Our target is an endoribonuclease L-PSP family protein, with this sequence: MSVQRIQTNDRLSGATIFSDLVFLSGQVPSDRSQDVAGQTAQVLEKIDALLTEAGSDRSRMLSAQIWLKDIEKDFAAMNAVWSEWLPAGCAPARATVEARLASADVLVEIMVIAVRKAA

The binder is a nanobody, and it starts as: QVQLVESGGGVVQPGRSLRLSCAASGFTDLPLREGWYRQAPGKQRELVASIRFLKGDLNYADSVKGRFTISRDNSKNTMYLQMNSLKPEDTAVYYCARKTIGIYGKSKEYVYWGQGTQVTVSS

A model of the two together, with the target as the first chain:
Amino acid sequence: MSVQRIQTNDRLSGATIFSDLVFLSGQVPSDRSQDVAGQTAQVLEKIDALLTEAGSDRSRMLSAQIWLKDIEKDFAAMNAVWSEWLPAGCAPARATVEARLASADVLVEIMVIAVRKAA
Amino acid sequence: QVQLVESGGGVVQPGRSLRLSCAASGFTDLPLREGWYRQAPGKQRELVASIRFLKGDLNYADSVKGRFTISRDNSKNTMYLQMNSLKPEDTAVYYCARKTIGIYGKSKEYVYWGQGTQVTVSS
């Protein structure tokens, strides 16, 4: 059984798929002039698109890792957007921590593991 | 300037229907929820129905389930409340409300209200 890859470049894949498991790379916002609520919404939109391309959706997430640049400042606003985005009863296992992200204007990064829809 | 404008209220007989509209304009924040509330004379304002923007889930008060339907037309930035099988107990001023979160400056939640539209159900 081989590894399938989506949106691959020289450094990473947007997603990798093995059997029924889907692993997304950490997603970051494109418009970094927005604060954390706006950045979270952009990240979640990217996650939706990648999950759909991989044959999954937001109701099928198993695990999510969330990194915030400033957890004291931004946890509540990130959660407000995240919670409004989640389908009822479908929250993944989640960790949320503070980290120095790859660019100073990135306030949030999210990485998801999901399961594909049954064929 | 942000604005929510209700329309479609009126006086109707029991058992009849009305459709309320709430047109939104001027919003630049991220919308989270939108909903209909009502307030009868001498009573507290209560939730009737609501929609979450990001996932589209609907919520209804028990007293209106099966009779009222909330929906949105995103191209017109307008929310609707279809009210069927109206009862005298549905008599109230109906308000639309929108909850948002700021995406520039502080990420703060805001709630905006329309001015209300009267619905009267009587013989």

Every structure and outcome here is a model's prediction, and none has been tested at the bench.

We begin with the binder's lysine 106 to proline, in CDR3, numbering sequentially along each chain. This variant is predicted to lower affinity sharply against the reference, our best design so far, which for now is the starting sequence. Lys106 only grazes the target's Asp35, yet the variant cannot be placed on the target with confidence. So faint a contact does not explain the loss.

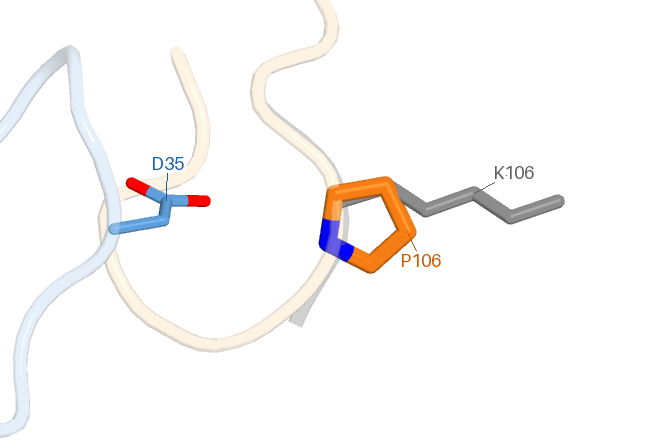
Lysine 106 to proline is overlaid on the reference pose, with the old side chain gray, the new one orange and the target's Asp35 blue. Dashes in these pictures mark polar contacts in a single prediction; some don't hold up in repeat predictions, and the text doesn't count them.

If we change tyrosine 104 to tryptophan, also in CDR3, the nanobody is expected to bind far worse. Tyr104 rests against the target's Gln34, in a loop, and no reliable pose emerges with tryptophan. Perhaps the larger ring system fits poorly there.

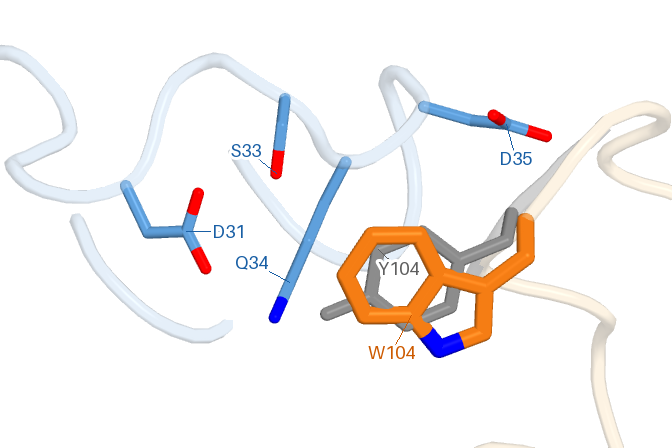
Tyrosine 104 to tryptophan is shown beside the target's Asp31, Ser33, Gln34 and Asp35.

In CDR1, leucine 30 to alanine gives a much weaker predicted binder than the reference. Leu30 lies against the target's Ala41 and Val81, both in helices. The variant's placement is uncertain, but alanine is probably too short to cover that nonpolar patch.

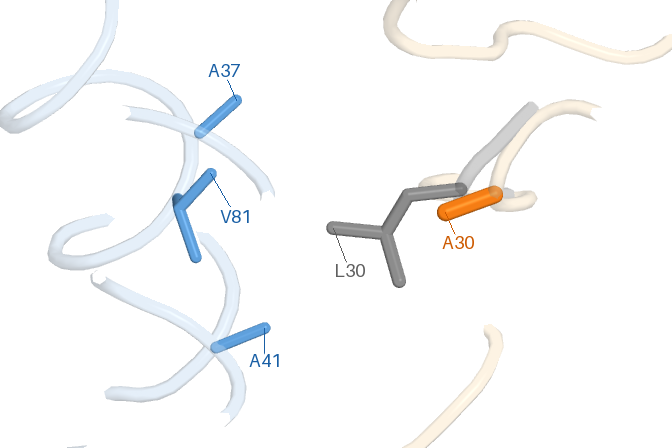
Leucine 30 to alanine is overlaid on the reference pose, near the target's Ala37, Ala41 and Val81.

Now take isoleucine 103 to tyrosine together with glycine 105 to arginine: modelled binding is far weaker. In the reference, Ile103 makes a backbone-to-backbone hydrogen bond with the target's Asp35 and sits against Ala37 and Gly38, while the binder's Gly105 just brushes Asp35. The variant has no dependable pose. Added bulk may crowd this close approach of CDR3, though we cannot blame either substitution alone.

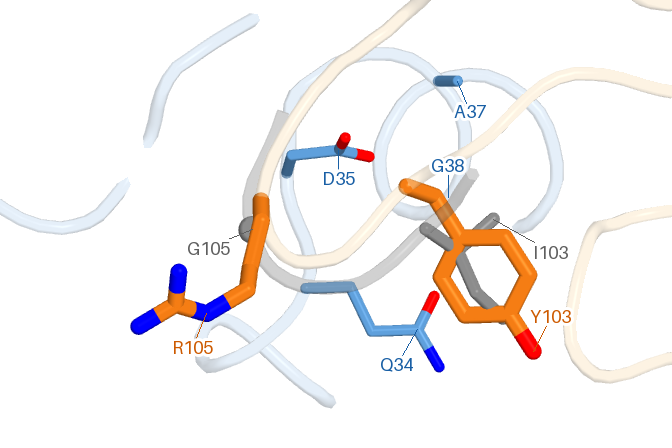
Isoleucine 103 to tyrosine and glycine 105 to arginine appear with the target's Gln34, Asp35, Ala37 and Gly38.

With lysine 55 to tryptophan plus isoleucine 103 to lysine, computed affinity comes out far behind. Lys55, in CDR2, leans on the target's Leu86 and Pro87. The variant puts a bulky ring there, and a charge where Ile103 meets small nonpolar residues. Either could hurt, and we have no trustworthy structure to separate them.

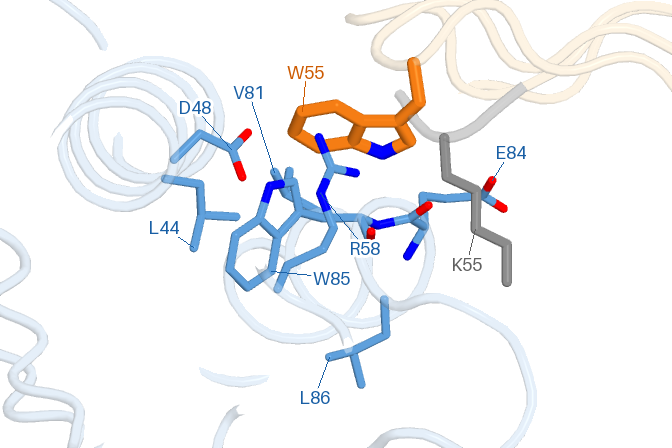
Lysine 55 to tryptophan is shown among target residues including Arg58, Glu84, Trp85 and Leu86.

The next variant, lysine 106 to leucine, is classed by the prediction as strongly affinity-lowering. Again we replace a residue that only skims the target's Asp35, and again the pose becomes uncertain. The contacts offer no clear reason.

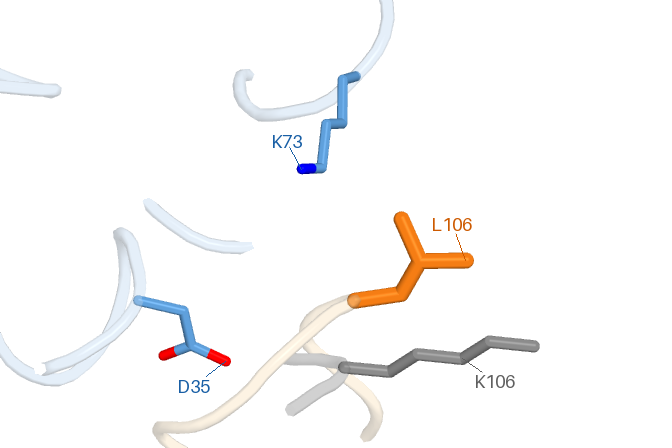
Lysine 106 to leucine is overlaid on the reference pose, with the target's Asp35 and Lys73.

If we change aspartate 57 to threonine, in CDR2, the nanobody is predicted to bind worse, though the drop is smaller than those we have seen. Asp57 has no consistent target partner in the reference, and the variant has no settled pose, so the cause stays open.

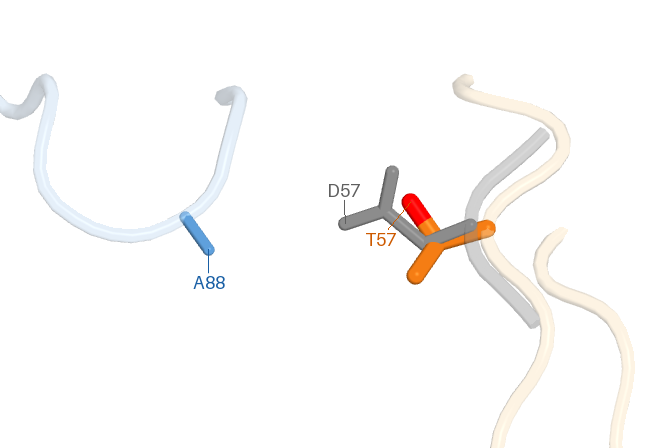
Aspartate 57 to threonine is shown near the target's Ala88.

Back in CDR3, tyrosine 104 to glycine makes a far weaker candidate in the model. The ring that lies on the target's Gln34 is gone, and so is any convincing placement. Since tryptophan also fares badly, this spot may prefer something of about tyrosine's size and shape.

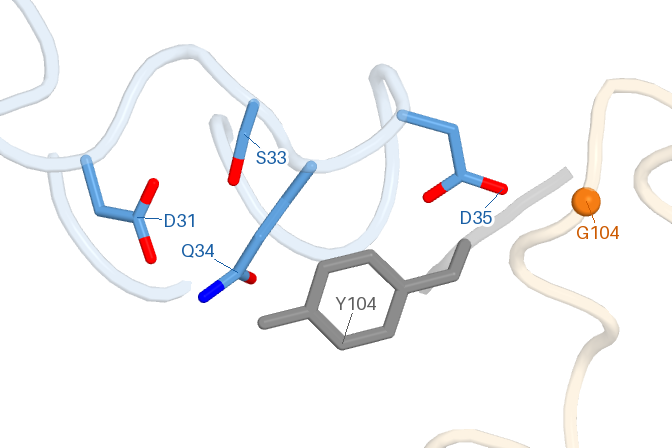
Tyrosine 104 to glycine appears beside the target's Asp31, Ser33, Gln34 and Asp35.

Next, arginine 52 to glutamate with glycine 105 to aspartate, against the reference: predicted binding is much weaker. Arg52, in CDR2, hydrogen-bonds to the backbone of the target's Ser83 and lies against Glu84, and the binder's Gly105 is next to the target's Asp35. Each substitution therefore brings an acid toward an acid. Repulsion is plausible, but the pose is unresolved and neither change is isolated.

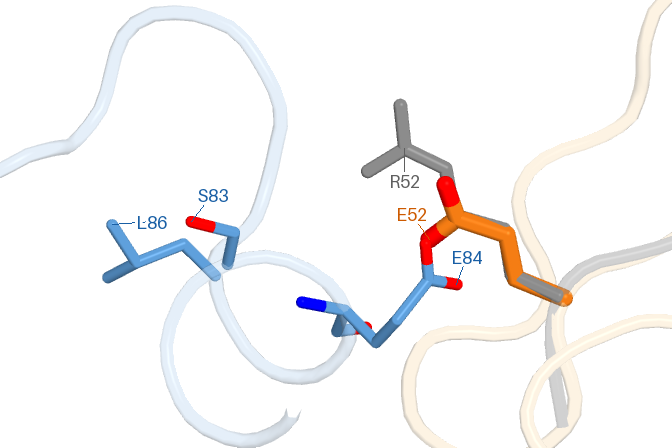
Arginine 52 to glutamate is overlaid on the reference pose, by the target's Ser83, Glu84 and Leu86.

For isoleucine 101 to tryptophan, in CDR3, expected affinity falls a long way behind. Ile101 nestles among the target's Ala37, Ala77 and Val81, a nonpolar surface formed by two helices. Tryptophan yields no reliable pose, and is likely too large for the space.

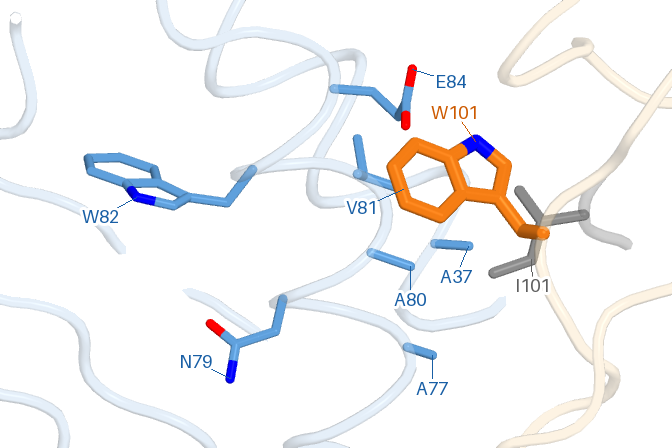
Isoleucine 101 to tryptophan is overlaid on the reference pose, among target residues including Ala37, Ala77 and Val81.

Pairing arginine 33 to leucine with glycine 105 to methionine is predicted to cost a great deal of affinity. Arg33, in CDR1, lies against the target's Glu84 and forms a salt bridge with it, which leucine cannot do. But methionine also adds bulk near the target's Asp35. The variant's placement is doubtful, and either substitution could be responsible.

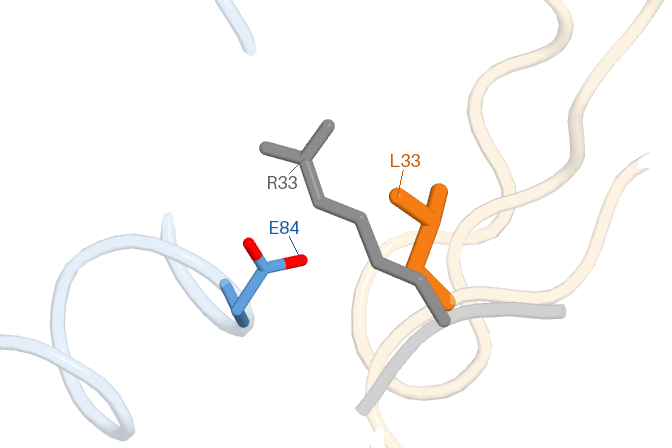
Arginine 33 to leucine is shown with the target's Glu84.

If we combine arginine 52 to histidine with lysine 106 to proline, the nanobody is expected to bind better. His52 hydrogen-bonds to the target's Glu84, where arginine reached the backbone of Ser83. Pro106, like lysine, hardly meets the target's Asp35.

Other contacts shift too. The binder's Lys55 gains packing and a backbone-to-backbone hydrogen bond with the target's Glu84, while leaving Pro87. The binder's Ser107 settles against the target's Asp35, and its Leu30 loses touch with the target's Ala41. Proline alone was strongly unfavorable, so its effect seems to depend on the surrounding sequence, and we cannot divide the credit. Both substitutions go into the new reference.

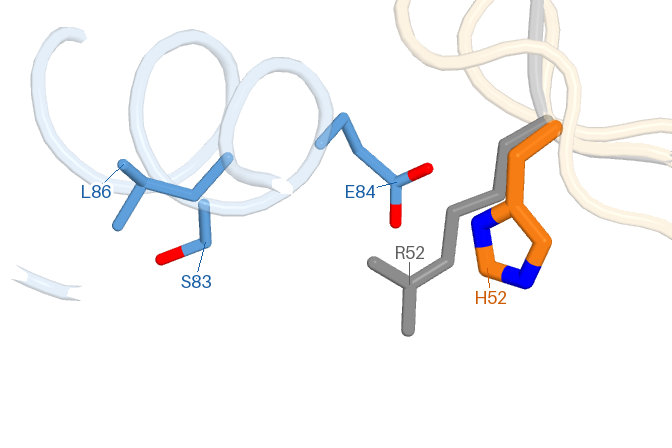
Arginine 52 to histidine appears with the target's Ser83, Glu84 and Leu86.

On that background, lysine 55 to serine gives a stronger predicted binder. Ser55 keeps the backbone-to-backbone hydrogen bond with the target's Glu84 and the contact with Trp85. It gives up lysine's packing on Glu84 and hydrogen bond to the Leu86 backbone, but adds a hydrogen bond to the Glu84 backbone.

Nearby, the binder's Leu32 now touches the target's Val81, its His52 rests on the target's Glu84, and its Asp57 hydrogen-bonds to the backbone of the target's Ala88. A small polar side chain may let CDR2 seat more snugly. This variant becomes the reference.

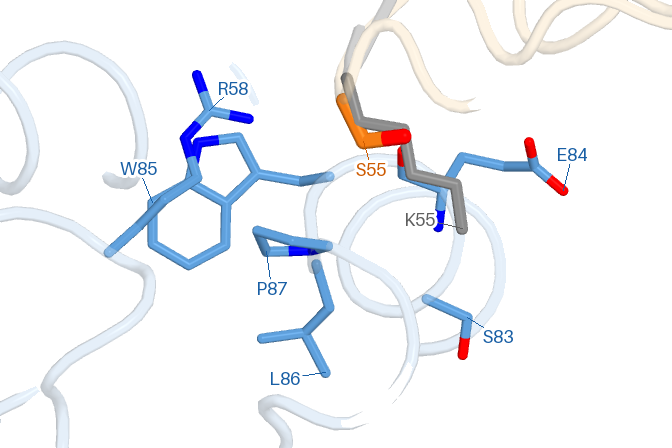
Lysine 55 to serine is shown among target residues including Glu84, Trp85, Leu86 and Pro87.

Now leucine 32 to asparagine, in CDR1: modelled binding is far weaker than the reference's. Leu32 lies across the target's Val81 and Glu84, and with asparagine there is no secure pose. A polar amide is probably a poor partner for valine and the carbon stem of glutamate.

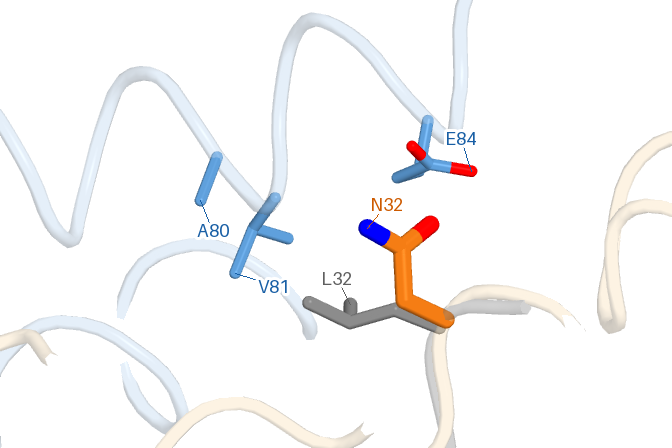
Leucine 32 to asparagine is overlaid on the reference pose, near the target's Ala80, Val81 and Glu84.

With histidine 52 to arginine, restoring the starting residue, predicted affinity comes out ahead. Both residues lie against the target's Glu84, but arginine makes a salt bridge where histidine made a hydrogen bond. That charge pairing likely outweighs the lost contact between the binder's Leu32 and the target's Val81. We keep the arginine.

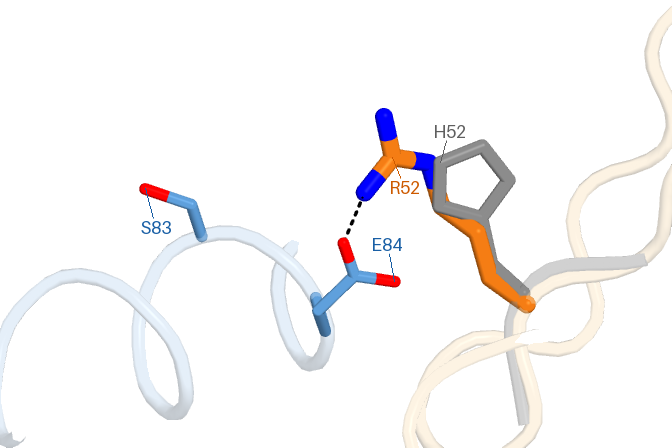
Histidine 52 to arginine is shown with the target's Ser83 and Glu84.

This is the best design of the series, with a confidently modelled interface and far better predicted binding than the start. It differs from the start only by lysine 55 to serine and lysine 106 to proline, and reads: QVQLVESGGGVVQPGRSLRLSCAASGFTDLPLREGWYRQAPGKQRELVASIRFLSGDLNYADSVKGRFTISRDNSKNTMYLQMNSLKPEDTAVYYCARKTIGIYGPSKEYVYWGQGTQVTVSS

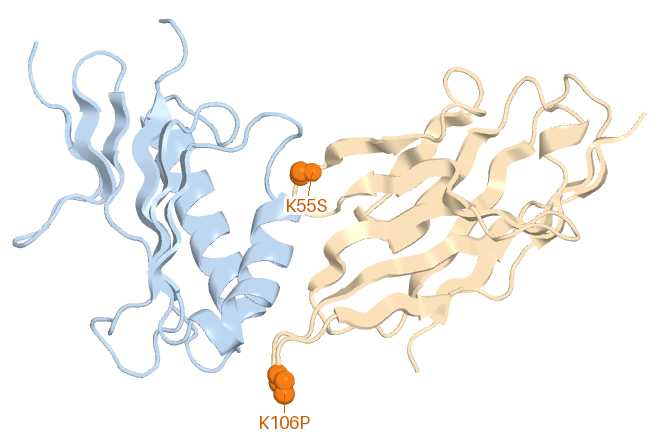
The final complex has the target in pale blue and the binder in pale orange, with the binder's Ser55 and Pro106 as orange spheres.

So what does this target want? The predictions favor surrounding its Glu84, with salt bridges from the binder's Arg33 and Arg52 and packing from Leu32 and Leu54. Leu54 also contacts the target's Trp85, and its backbone hydrogen-bonds to the target's Arg58. At binder position 55, the predictions favor a small hydrogen-bonding serine, at least alongside Pro106, a proline that fares badly as the only change. At 57, they favor aspartate.

For the target's nonpolar helical surface, around Ala37, Ala77 and Val81, they favor medium-sized aliphatic side chains, the binder's Leu30 and Ile101. Along the target's stretch from Gln34 to Gly38, they favor the binder's Ile103, Tyr104 and Ser107, which combine close packing with hydrogen bonds.

They disfavor shortening the binder's Leu30, making Leu32 polar, putting tryptophan at 101 or 104, and removing the ring at 104. More tentatively, since the evidence comes from paired substitutions, they also disfavor replacing Ile103 or Gly105, losing Arg33, and bringing acids toward the target's Asp35 and Glu84.